The target is a LuxR family transcriptional regulator from Bacillales, possibly just one domain of it.

Target sequence: MADGADQMSMTIHVGGMSRMEAIPHARPLSPREKEVALLIARGYKDEEISKALYISRRRVGEIVCTIKEKWHVRSRVEIGVMVYHLGWLVFNEVRAE

Starting antibody Fv, numbered sequentially along each chain: VH: QVQLVQSGAEVKKPGASVKVSCKASGYISDLDYIHWVRQAPGQGLEWIGKIKPGSGKTHFNQKFEDRATLTVDRSTSTVYMELSSLRSEDTAVYYCAKQTVIKINYWGQGTTVTVSS VL: DIQMTQSPSSLSASVGDRVTITCRTSGNVYIELAWYQQKPGKAPKLLIYNANFLGDAVPSRFSGSGSGTDYTLTISSLQPEDFATYYCQHIYRNPITFGGGTKVEIK

In silico complex, binder last:
């Protein structure tokens, strides 16, 4: 199956056993929405995302709202958690500039 | 939305220097980098270095560090790459490319530099 | 420095074939890997960034996958306009490096 919006399969295990959680009914993100989600997970604020993508801050806010709706999450923190969960960003030591 | 337009072809003799310009048609964000990449005839892509126009900070491939200079003129949104002590093996197409935070998605058309006696 | 090894260096395929190109890195690049297409006399064009995100206006027949030190570009159904050379490139740390390229020829 898909990762969230990207066809990734997810599974829930009862009883506390460690498994990747299935996210039923998550809808796929558009290419721009994926880009915004990735930038959120990298720690960029709305103004910085606005500058990086050459779109208005209002448009960034609308995109963030849409991501939350599609992923059934309430906060930017949860967007960041989802990005790492889906493997769109991985922890590393230090990134180059 | 952003276009990078480079200066025209150059023919140089060994030992000379060349300065290639790269002009952006739009706003360059403080978060952007401009990269320089070259390609010798029939060869692959070789990274020369990058400059952050907002700060002027540069990073170079060690191979070029002692011969390459990157500068920016913020008033004209133009970045320059100068390569000194030219040799015949410096004959290549030189590209500038703009990195927006997570991707390098805008490339100049390339500038052919020919070094010959 | 992180070395990028592409394979194969060249290939020939028919229209409609599934084409797979690999890129192996000498150290982990943490999915900060891109794929470019280059046609003769033209600048490189971004196809894939962050290992599997499509670039702007890139056809969906192109896809990327991989993690760690092993990455793959796939063209699901080769088209005549896909005759080109393909390069992988990481942006994880300086110096930024490219693979040696894979030339794709249409039979």
């Amino acid at each position: 199956m898909a990762d969230g919006a990207d066809q990734m399969s997810m599974t829930i295990h009862v009883g506390g056993m460690s498994r990747m959680e299935a996210i039923p009914h998550a809808r796929p993100l558009s290419p721009r929405e994926k880009e915004v989600a990735l930038l959120i997970a990298r720690g960029y604020k709305d103004e910085e995302i606005s500058k990086a993508l050459y779109i208005s801050r209002r448009r960034v806010g609308e995109i963030v709202c849409t991501i939350k709706e599609k992923w059934h999450v309430r906060s930017r923190v949860e967007i960041g958690v989802m990005v790492y969960h889906l493997g769109w960003l991985v922890f590393n030591e230090v990134r180059a500039e | 939305q952003v276009q990078l337009v480079q200066s025209g072809a150059e023919v140089k003799k060994p030992g000379a220097s060349v300065k290639v310009s790269c002009k952006a048609s739009g706003y360059i964000s403080d978060l952007d980098y401009i990269h320089w990449v070259r390609q010798a005839p029939g060869q692959g892509l070789e990274w020369i270095g990058k400059i952050k126009p907002g700060s002027g900070k540069t990073h170079f491939n060690q191979k070029f560090e002692d011969r390459a200079t990157l500068t920016v003129d913020r008033s004209t949104s133009t970045v320059y790459m100068e390569l000194s002590s030219l040799r015949s093996e410096d004959t290549a197409v030189y590209y500038c490319a703009k990195q927006t935070v997570i991707k390098i998605n805008y490339w100049g058309q390339g500038t052919t530099v020919t070094v010959s006696s | 420095d992180i070395q990028m090894t592409q394979s194969p260096s060249s290939l020939s395929a028919s229209v409609g074939d599934r084409v797979t190109i690999t890129c192996r890195t000498s150290g982990n690049v943490y999915i900060e890997l891109a794929w470019y297409q280059q046609k003769p006399g033209k600048a490189p064009k971004l196809l894939i960034y962050n290992a599997n995100f499509l670039g702007d206006a890139v056809p969906s027949r192109f896809s990327g996958s991989g993690s760690g030190t092993d990455y793959t570009l796939t063209i699901s159904s080769l088209q005549p306009e896909d005759f080109a050379t393909y390069y992988c490139q990481h942006i994880y740390r300086n110096p930024i490096t490219f693979g040696g390229g894979t030339k794709v020829e249409i039979k």

Every structure and change in binding here comes from computation, not experiment.

## Mutant 1

Light Glu32Trp/Tyr92Lys is a predicted loss against the starting design, our first incumbent. Glu32 in CDR-L1 had a salt bridge to target Arg95, which tryptophan cannot form. Tyr92 in CDR-L3 lay against target Asn92 and Val94. The mutant has no reliable pose, so its contacts are unknown.

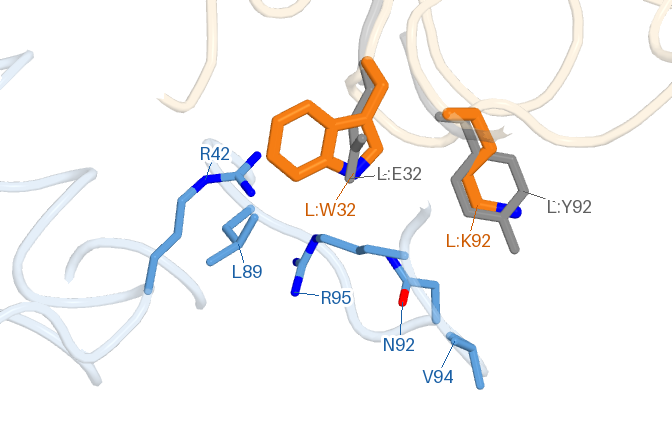
Light Glu32Trp/Tyr92Lys on the earlier pose near target Arg42, Asn92 and Arg95, with old side chains gray, new ones orange and target residues blue. In every panel, a dashed line is a polar contact in that particular model; some don't hold up in repeat predictions, and the text doesn't count them.

## Mutant 2

Heavy Tyr27Trp/Thr100Val leaves predicted binding about level. The pose shifts: position 27 in CDR-H1 trades target Tyr54 for Tyr44, Glu48 and Lys51, while position 100 in CDR-H3 moves from target Ala52 to Tyr44. Gains and losses seem to cancel, and the incumbent stays.

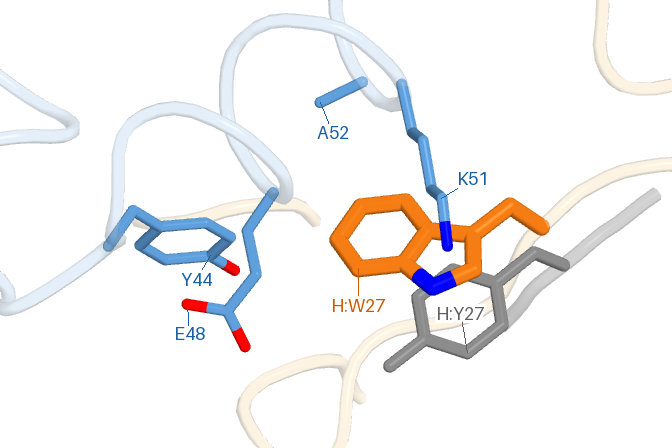
Heavy Tyr27Trp near target Tyr44, Glu48 and Lys51, with the old binder overlaid on the new pose.

## Mutant 3

With heavy Ile102Trp and light Tyr30Ser, the antibody is far less likely to bind, by the model. Heavy Ile102 sat against target Glu35, Leu38 and Arg42, a helical surface where tryptophan may be too bulky. Light Tyr30 covered target Val90 and Asn92. No dependable pose emerges to test that idea.

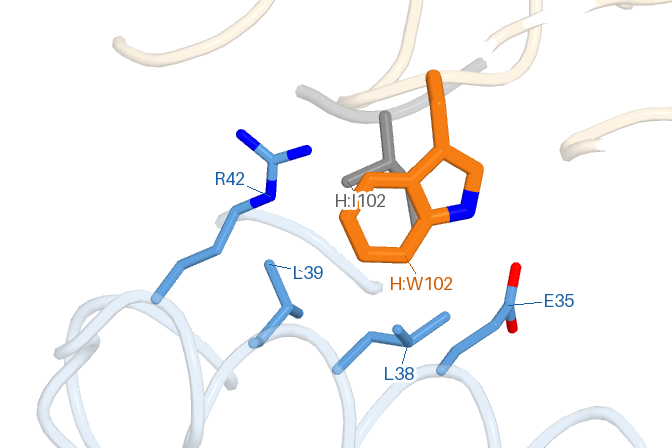
Heavy Ile102Trp beside target Glu35, Leu38, Leu39 and Arg42.

## Mutant 4

Heavy Lys57Gly/Lys103Leu with light Arg93Gly is predicted to be harmful. Heavy Lys57 had no stable contact and light Arg93 only grazed the target, but heavy Lys103 paired with target Glu35. Removing that salt bridge is a plausible cost, though the new pose is too uncertain to tell.

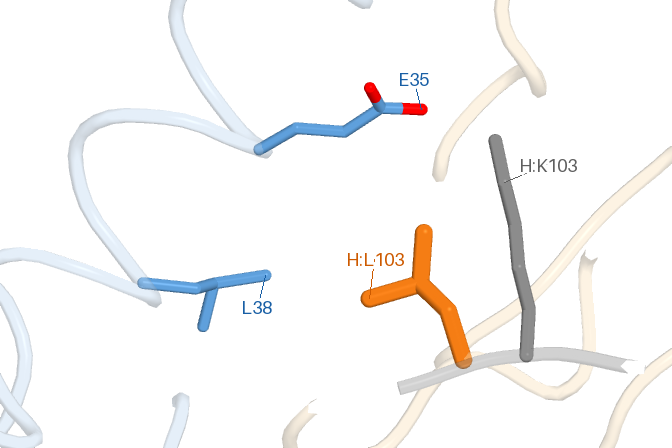
Heavy Lys103Leu near target Glu35 and Leu38.

## Mutant 5

Heavy Val101Pro with light Tyr30Gly brings a predicted gain and becomes the incumbent. Heavy Val101 touched target Leu39 and Tyr44; proline, which may stiffen CDR-H3, rests on Tyr44 and Ala52. Light Gly30 only skims target Gly87, Trp88 and Val90.

The pose shifts, with heavy Tyr27 leaving target Tyr54 while light Asn28 reaches target Val90 and light Ile31 reaches target Leu38. Shedding the tyrosine may let CDR-L1 settle closer, though either edit could drive the gain.

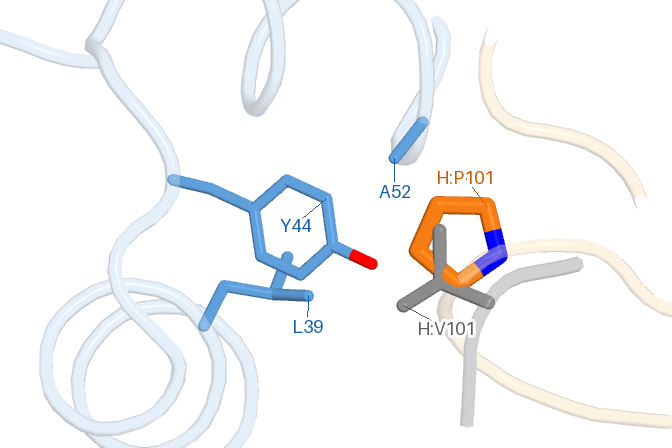
Heavy Val101Pro among target Leu39, Tyr44 and Ala52.

## Mutant 6

Heavy Asp30Glu/Ile102Leu is predicted to be harmless, but no better, and is not kept. The longer acid preserves the salt bridge to target Lys51. Leucine keeps target Leu39 and exchanges Leu53 for Glu35. Both edits conserve the chemistry, which fits the flat result.

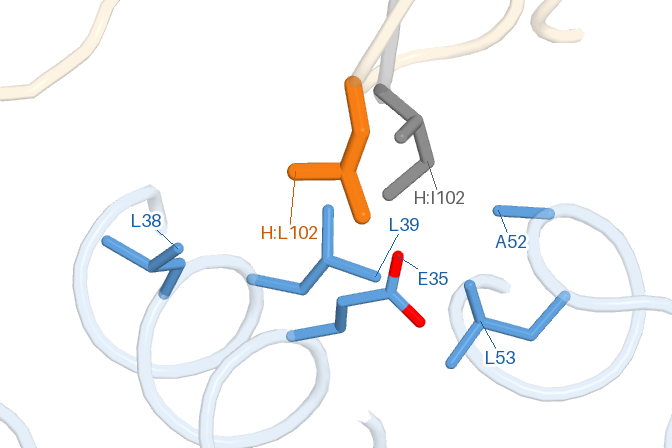
Heavy Ile102Leu near target Glu35, Leu39 and Leu53.

## Mutant 7

Heavy Lys50Met with light Tyr92Arg/Ile96Leu makes binding less likely, by the model. Light Arg92 keeps the backbone pairing with target Ala96 and hydrogen-bonds to the Val90 backbone, but loses the tyrosine's packing on Val90 and Asn92. Heavy Met50 and light Leu96, at previously marginal positions, touch target Glu97 and graze Ala96, respectively. Contacts at the target's very end may be poor compensation.

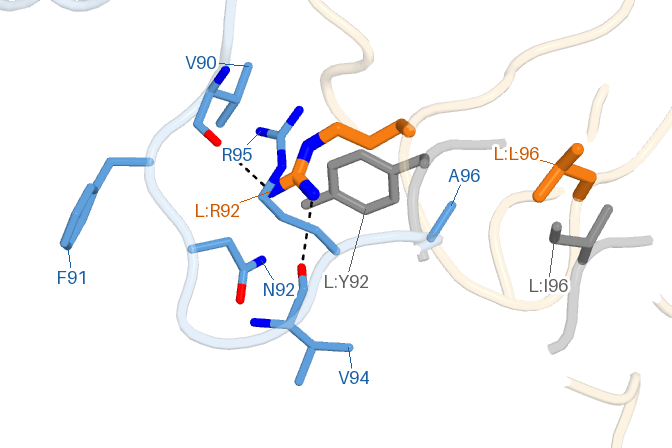
Light Tyr92Arg/Ile96Leu along target Val90 to Ala96.

## Mutant 8

Heavy Ile102Leu with light Asn50Met is predicted to be helpful, and both edits carry forward. Heavy Leu102 spans target Glu35, Leu38 and Leu39, where isoleucine touched Leu39 and Leu53. In CDR-L2, Asn50 merely brushed target Leu38 and Arg42, whereas methionine lies against Leu38. Heavy Tyr27 also regains target Tyr54.

Burying Leu38 between nonpolar side chains from both chains plausibly helps. Mutant 6 had the same leucine without a gain, which hints at the methionine or the combination.

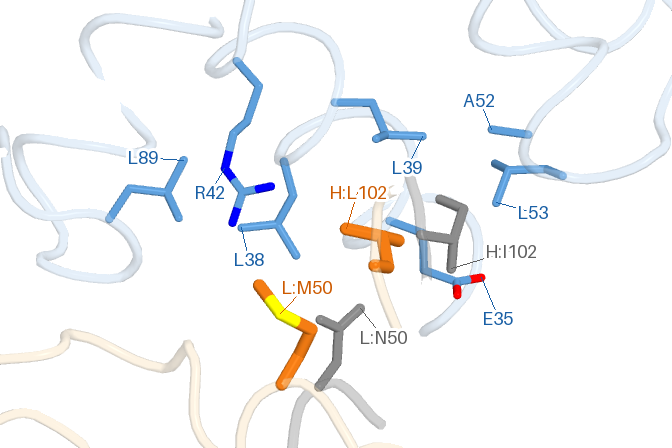
Heavy Ile102Leu and light Asn50Met around target Glu35, Leu38 and Leu39.

## Mutant 9

Light Gly30Trp/Arg93Asn is a large predicted loss. Position 93 stays peripheral, while tryptophan covers target Val90 and Asn92, as the original tyrosine did. The pose shifts, and CDR-H1 forms hydrogen bonds to target Tyr54. However, light Asn28 loses target Val90, and light Ile31 loses target Leu38 and its backbone pairing with Trp88. The ring may push CDR-L1 out of place.

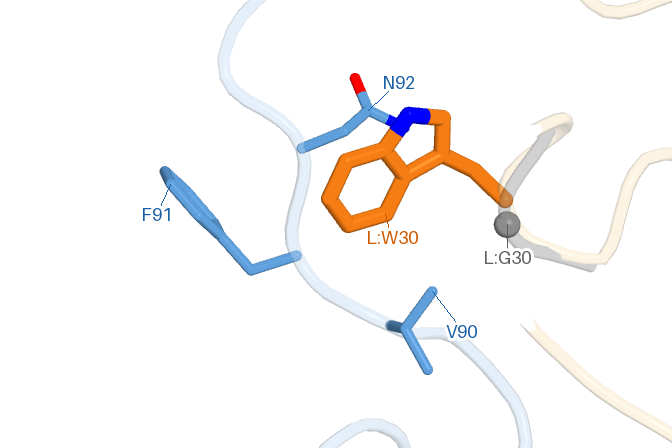
Light Gly30Trp near target Val90 and Asn92, with the old binder overlaid on the new pose.

## Mutant 10

Heavy Lys98Tyr/Pro101Trp is predicted to be very harmful. Position 98 loses its faint touch on target Tyr54. Tryptophan keeps proline's contacts with target Tyr44 and Ala52 and adds Leu39, but the backbone hydrogen bond to Arg42 disappears. So does the bridge from heavy Asp30 to target Lys51. Extra packing apparently cannot replace these polar anchors.

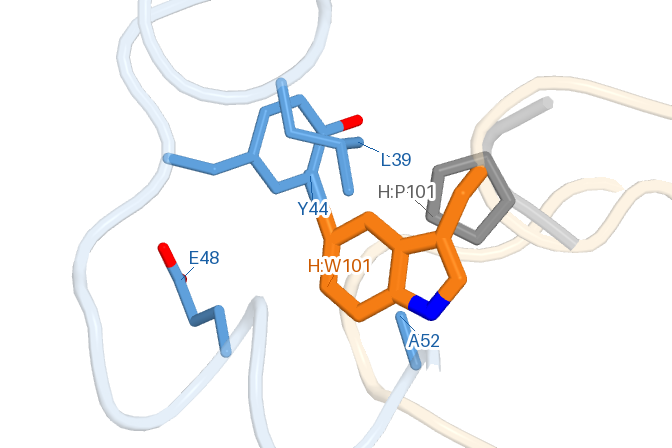
Heavy Pro101Trp among target Leu39, Tyr44 and Ala52.

## Mutant 11

For heavy Asp30Met/Leu102Phe with light Glu32Val, the predicted loss is steep. Heavy Phe102 touches the same residues as leucine, but the other edits each remove an acid: heavy Asp30 paired with target Lys51, and light Glu32 had come to pair with target Arg42. Methionine finds no stable partner, and valine only grazes target Trp88 and Leu89. The broken salt bridges are likely contributors.

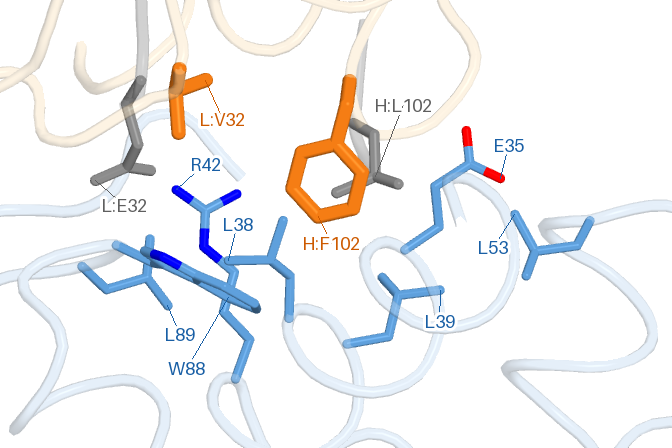
Heavy Leu102Phe and light Glu32Val near target Leu38, Arg42 and Leu89.

## Mutant 12

Heavy Tyr27Arg/Ser29Lys with light Arg93Tyr is much less likely to bind, by the model. Heavy Arg27 gives up target Tyr54, which heavy Lys29 takes over, and light Tyr93 settles against target Asn92. Heavy Asp30 loses its bridge to target Lys51, perhaps because the added positive charges nearby compete for the acid or repel the lysine.

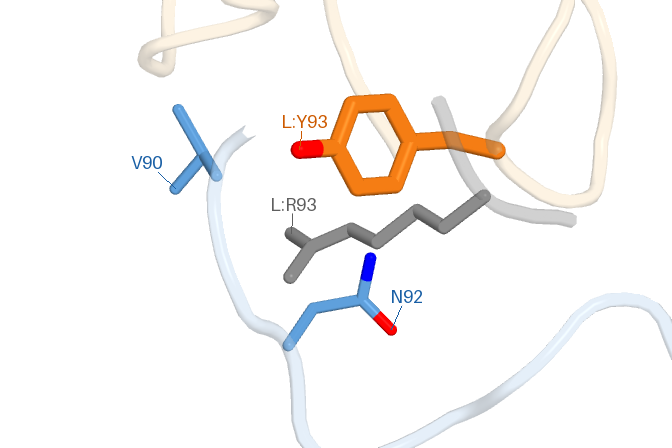
Light Arg93Tyr beside target Val90 and Asn92.

## Mutant 13

Light Ile31Asn/Tyr92Lys brings a major predicted loss. Ile31 nestled against target Leu38 and Trp88 and paired with the Trp88 backbone; asparagine only hydrogen-bonds to the Gly87 backbone. Lys92 abandons the tyrosine's hold on target Val90, Phe91 and Asn92, brushing residues further along. Both edits probably loosen the light chain's grip on this largely hydrophobic loop.

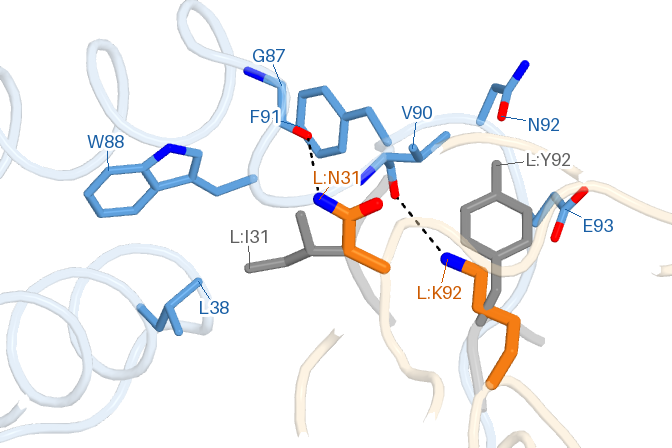
Light Ile31Asn/Tyr92Lys near target Leu38, Trp88, Val90 and Asn92.

## Mutant 14

Heavy Leu102Met with light Gly30Tyr/Tyr92Gln is predicted to do considerable harm. Heavy Met102 keeps target Leu38 and Leu39 but swaps Glu35 for Arg42. Light Gln92 only grazes target Asn92, while the restored light Tyr30 covers target Val90 and Asn92. The pose shifts and light Asn28 and Ile31 lose the same contacts as in mutant 9, again suggesting that a ring at position 30 displaces CDR-L1.

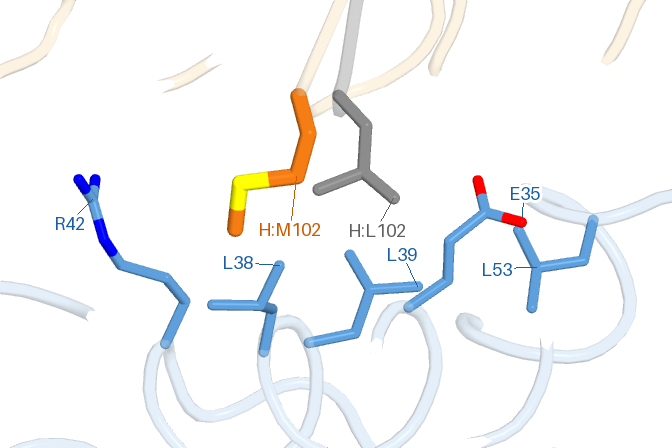
Heavy Leu102Met near target Glu35, Leu38, Leu39 and Arg42.

## Mutant 15

Light Gly30Ala/Tyr49Val makes binding far less likely, by the model. Tyr49, a framework residue, had a hydrogen bond to target Glu35 that valine cannot make. Alanine adds just a methyl beside target Gly87, Trp88 and Val90, but the loop may need glycine's flexibility. With no trustworthy pose, both explanations are tentative.

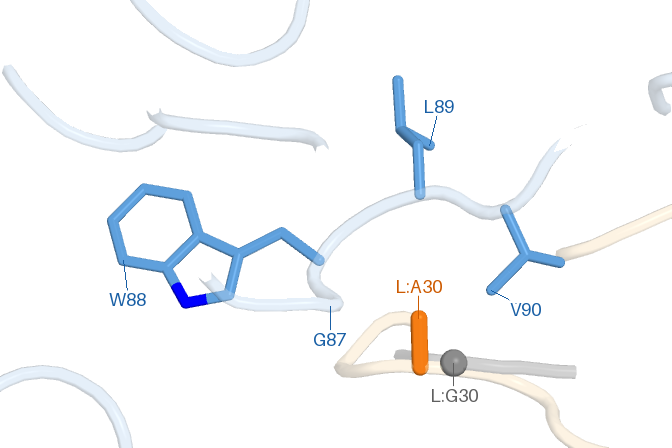
Light Gly30Ala beside target Gly87 to Val90.

## Mutant 16

Heavy Tyr27Lys with light Tyr49Arg is a sharp predicted loss. Light Arg49 turns the hydrogen bond with target Glu35 into a salt bridge, while heavy Lys27 loses the ring's contact with target Tyr54. These contacts do not readily explain so large a drop, though mutant 12 also put a positive charge at heavy 27.

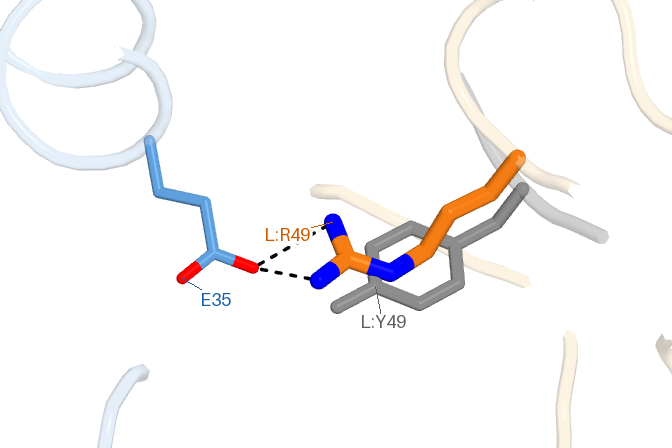
Light Tyr49Arg beside target Glu35.

## Mutant 17

Heavy Leu31His/Leu102Tyr with light Arg93His is predicted to be strongly harmful. Heavy His31 keeps target Tyr44 and Glu48 and adds Ala52. Heavy Tyr102 leaves target Glu35 and hydrogen-bonds to Arg42, and light His93 makes no lasting contact.

Meanwhile heavy Asp30, heavy Pro101 and light Ile31 lose target Lys51, Tyr44 and Leu38, respectively. The new heavy-chain rings may crowd their neighbors out of position.

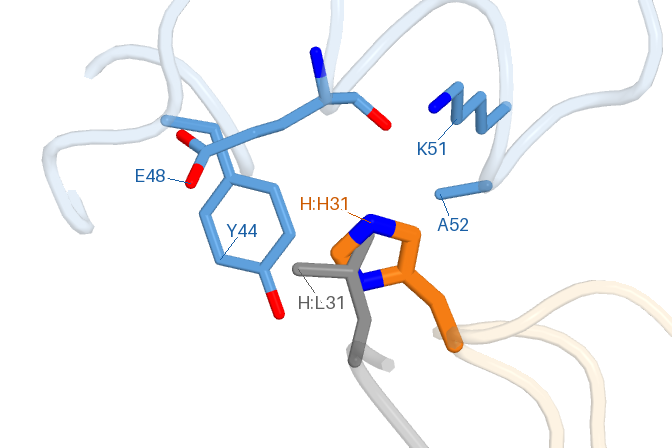
Heavy Leu31His among target Tyr44, Glu48, Lys51 and Ala52.

## Mutant 18

Light Ile31Val/Phe53Leu/Tyr92Arg is a predicted gain and becomes the incumbent. Val31 preserves isoleucine's contacts with target Leu38 and Trp88. Leu53 keeps target Pro31 and Lys34 and releases Glu35, which light Tyr49 now lies against. Light Met50 and Asn52 gain hydrogen bonds to target Lys34, so the smaller side chains may let CDR-L2 approach the helix.

Arg92 retains the tyrosine's packing on target Val90 and Asn92 and its bond to the Phe91 backbone, adding a hydrogen bond to Asn92. It lacked that packing in mutant 7, so its value probably depends on context. No single edit can be credited.

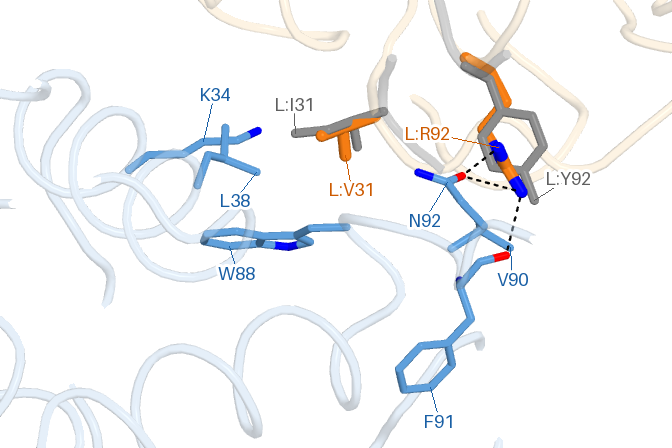
Light Ile31Val/Tyr92Arg near target Leu38, Trp88, Phe91 and Asn92.

## What the target wants

Mutant 18 is the best design overall, far more likely to bind than the start, by the model, and its predicted interface is confident. It carries heavy Val101Pro/Ile102Leu and light Tyr30Gly/Ile31Val/Asn50Met/Phe53Leu/Tyr92Arg.

Final sequence: VH: QVQLVQSGAEVKKPGASVKVSCKASGYISDLDYIHWVRQAPGQGLEWIGKIKPGSGKTHFNQKFEDRATLTVDRSTSTVYMELSSLRSEDTAVYYCAKQTPLKINYWGQGTTVTVSS VL: DIQMTQSPSSLSASVGDRVTITCRTSGNVGVELAWYQQKPGKAPKLLIYMANLLGDAVPSRFSGSGSGTDYTLTISSLQPEDFATYYCQHIRRNPITFGGGTKVEIK

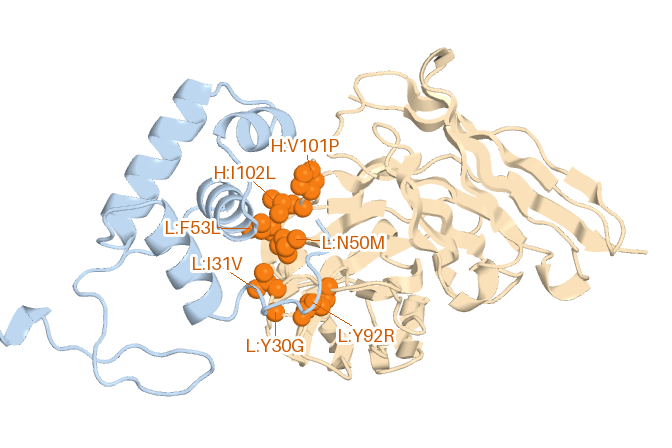
The final complex, with the target pale blue, the binder pale orange and changed side chains as orange spheres.

The predictions favor nonaromatic, hydrophobic side chains on the target helix bearing Leu38: leucine at heavy 102, valine or isoleucine at light 31, methionine at light 50 and leucine at light 53. Heavy Pro101 and Leu31 cover target Tyr44 alongside.

Around that core, they favor acids at heavy 30 and light 32, facing target Lys51 and Arg42, and hydrogen bonds from light Tyr49 and Asn52 to target Glu35 and Lys34. The target loop from Trp88 to Asn92 appears to want backbone pairing with light 31, glycine at light 30, and a tyrosine or arginine at light 92 that both packs and hydrogen-bonds.

They argue against rings at heavy 101, heavy 102 and light 30, added positive charge in CDR-H1, and removal of either acid, although all of these were tested alongside other edits. Hydrogen bonds to target Tyr54 look like a poor trade: they reappear in several large predicted losses, as contacts elsewhere give way.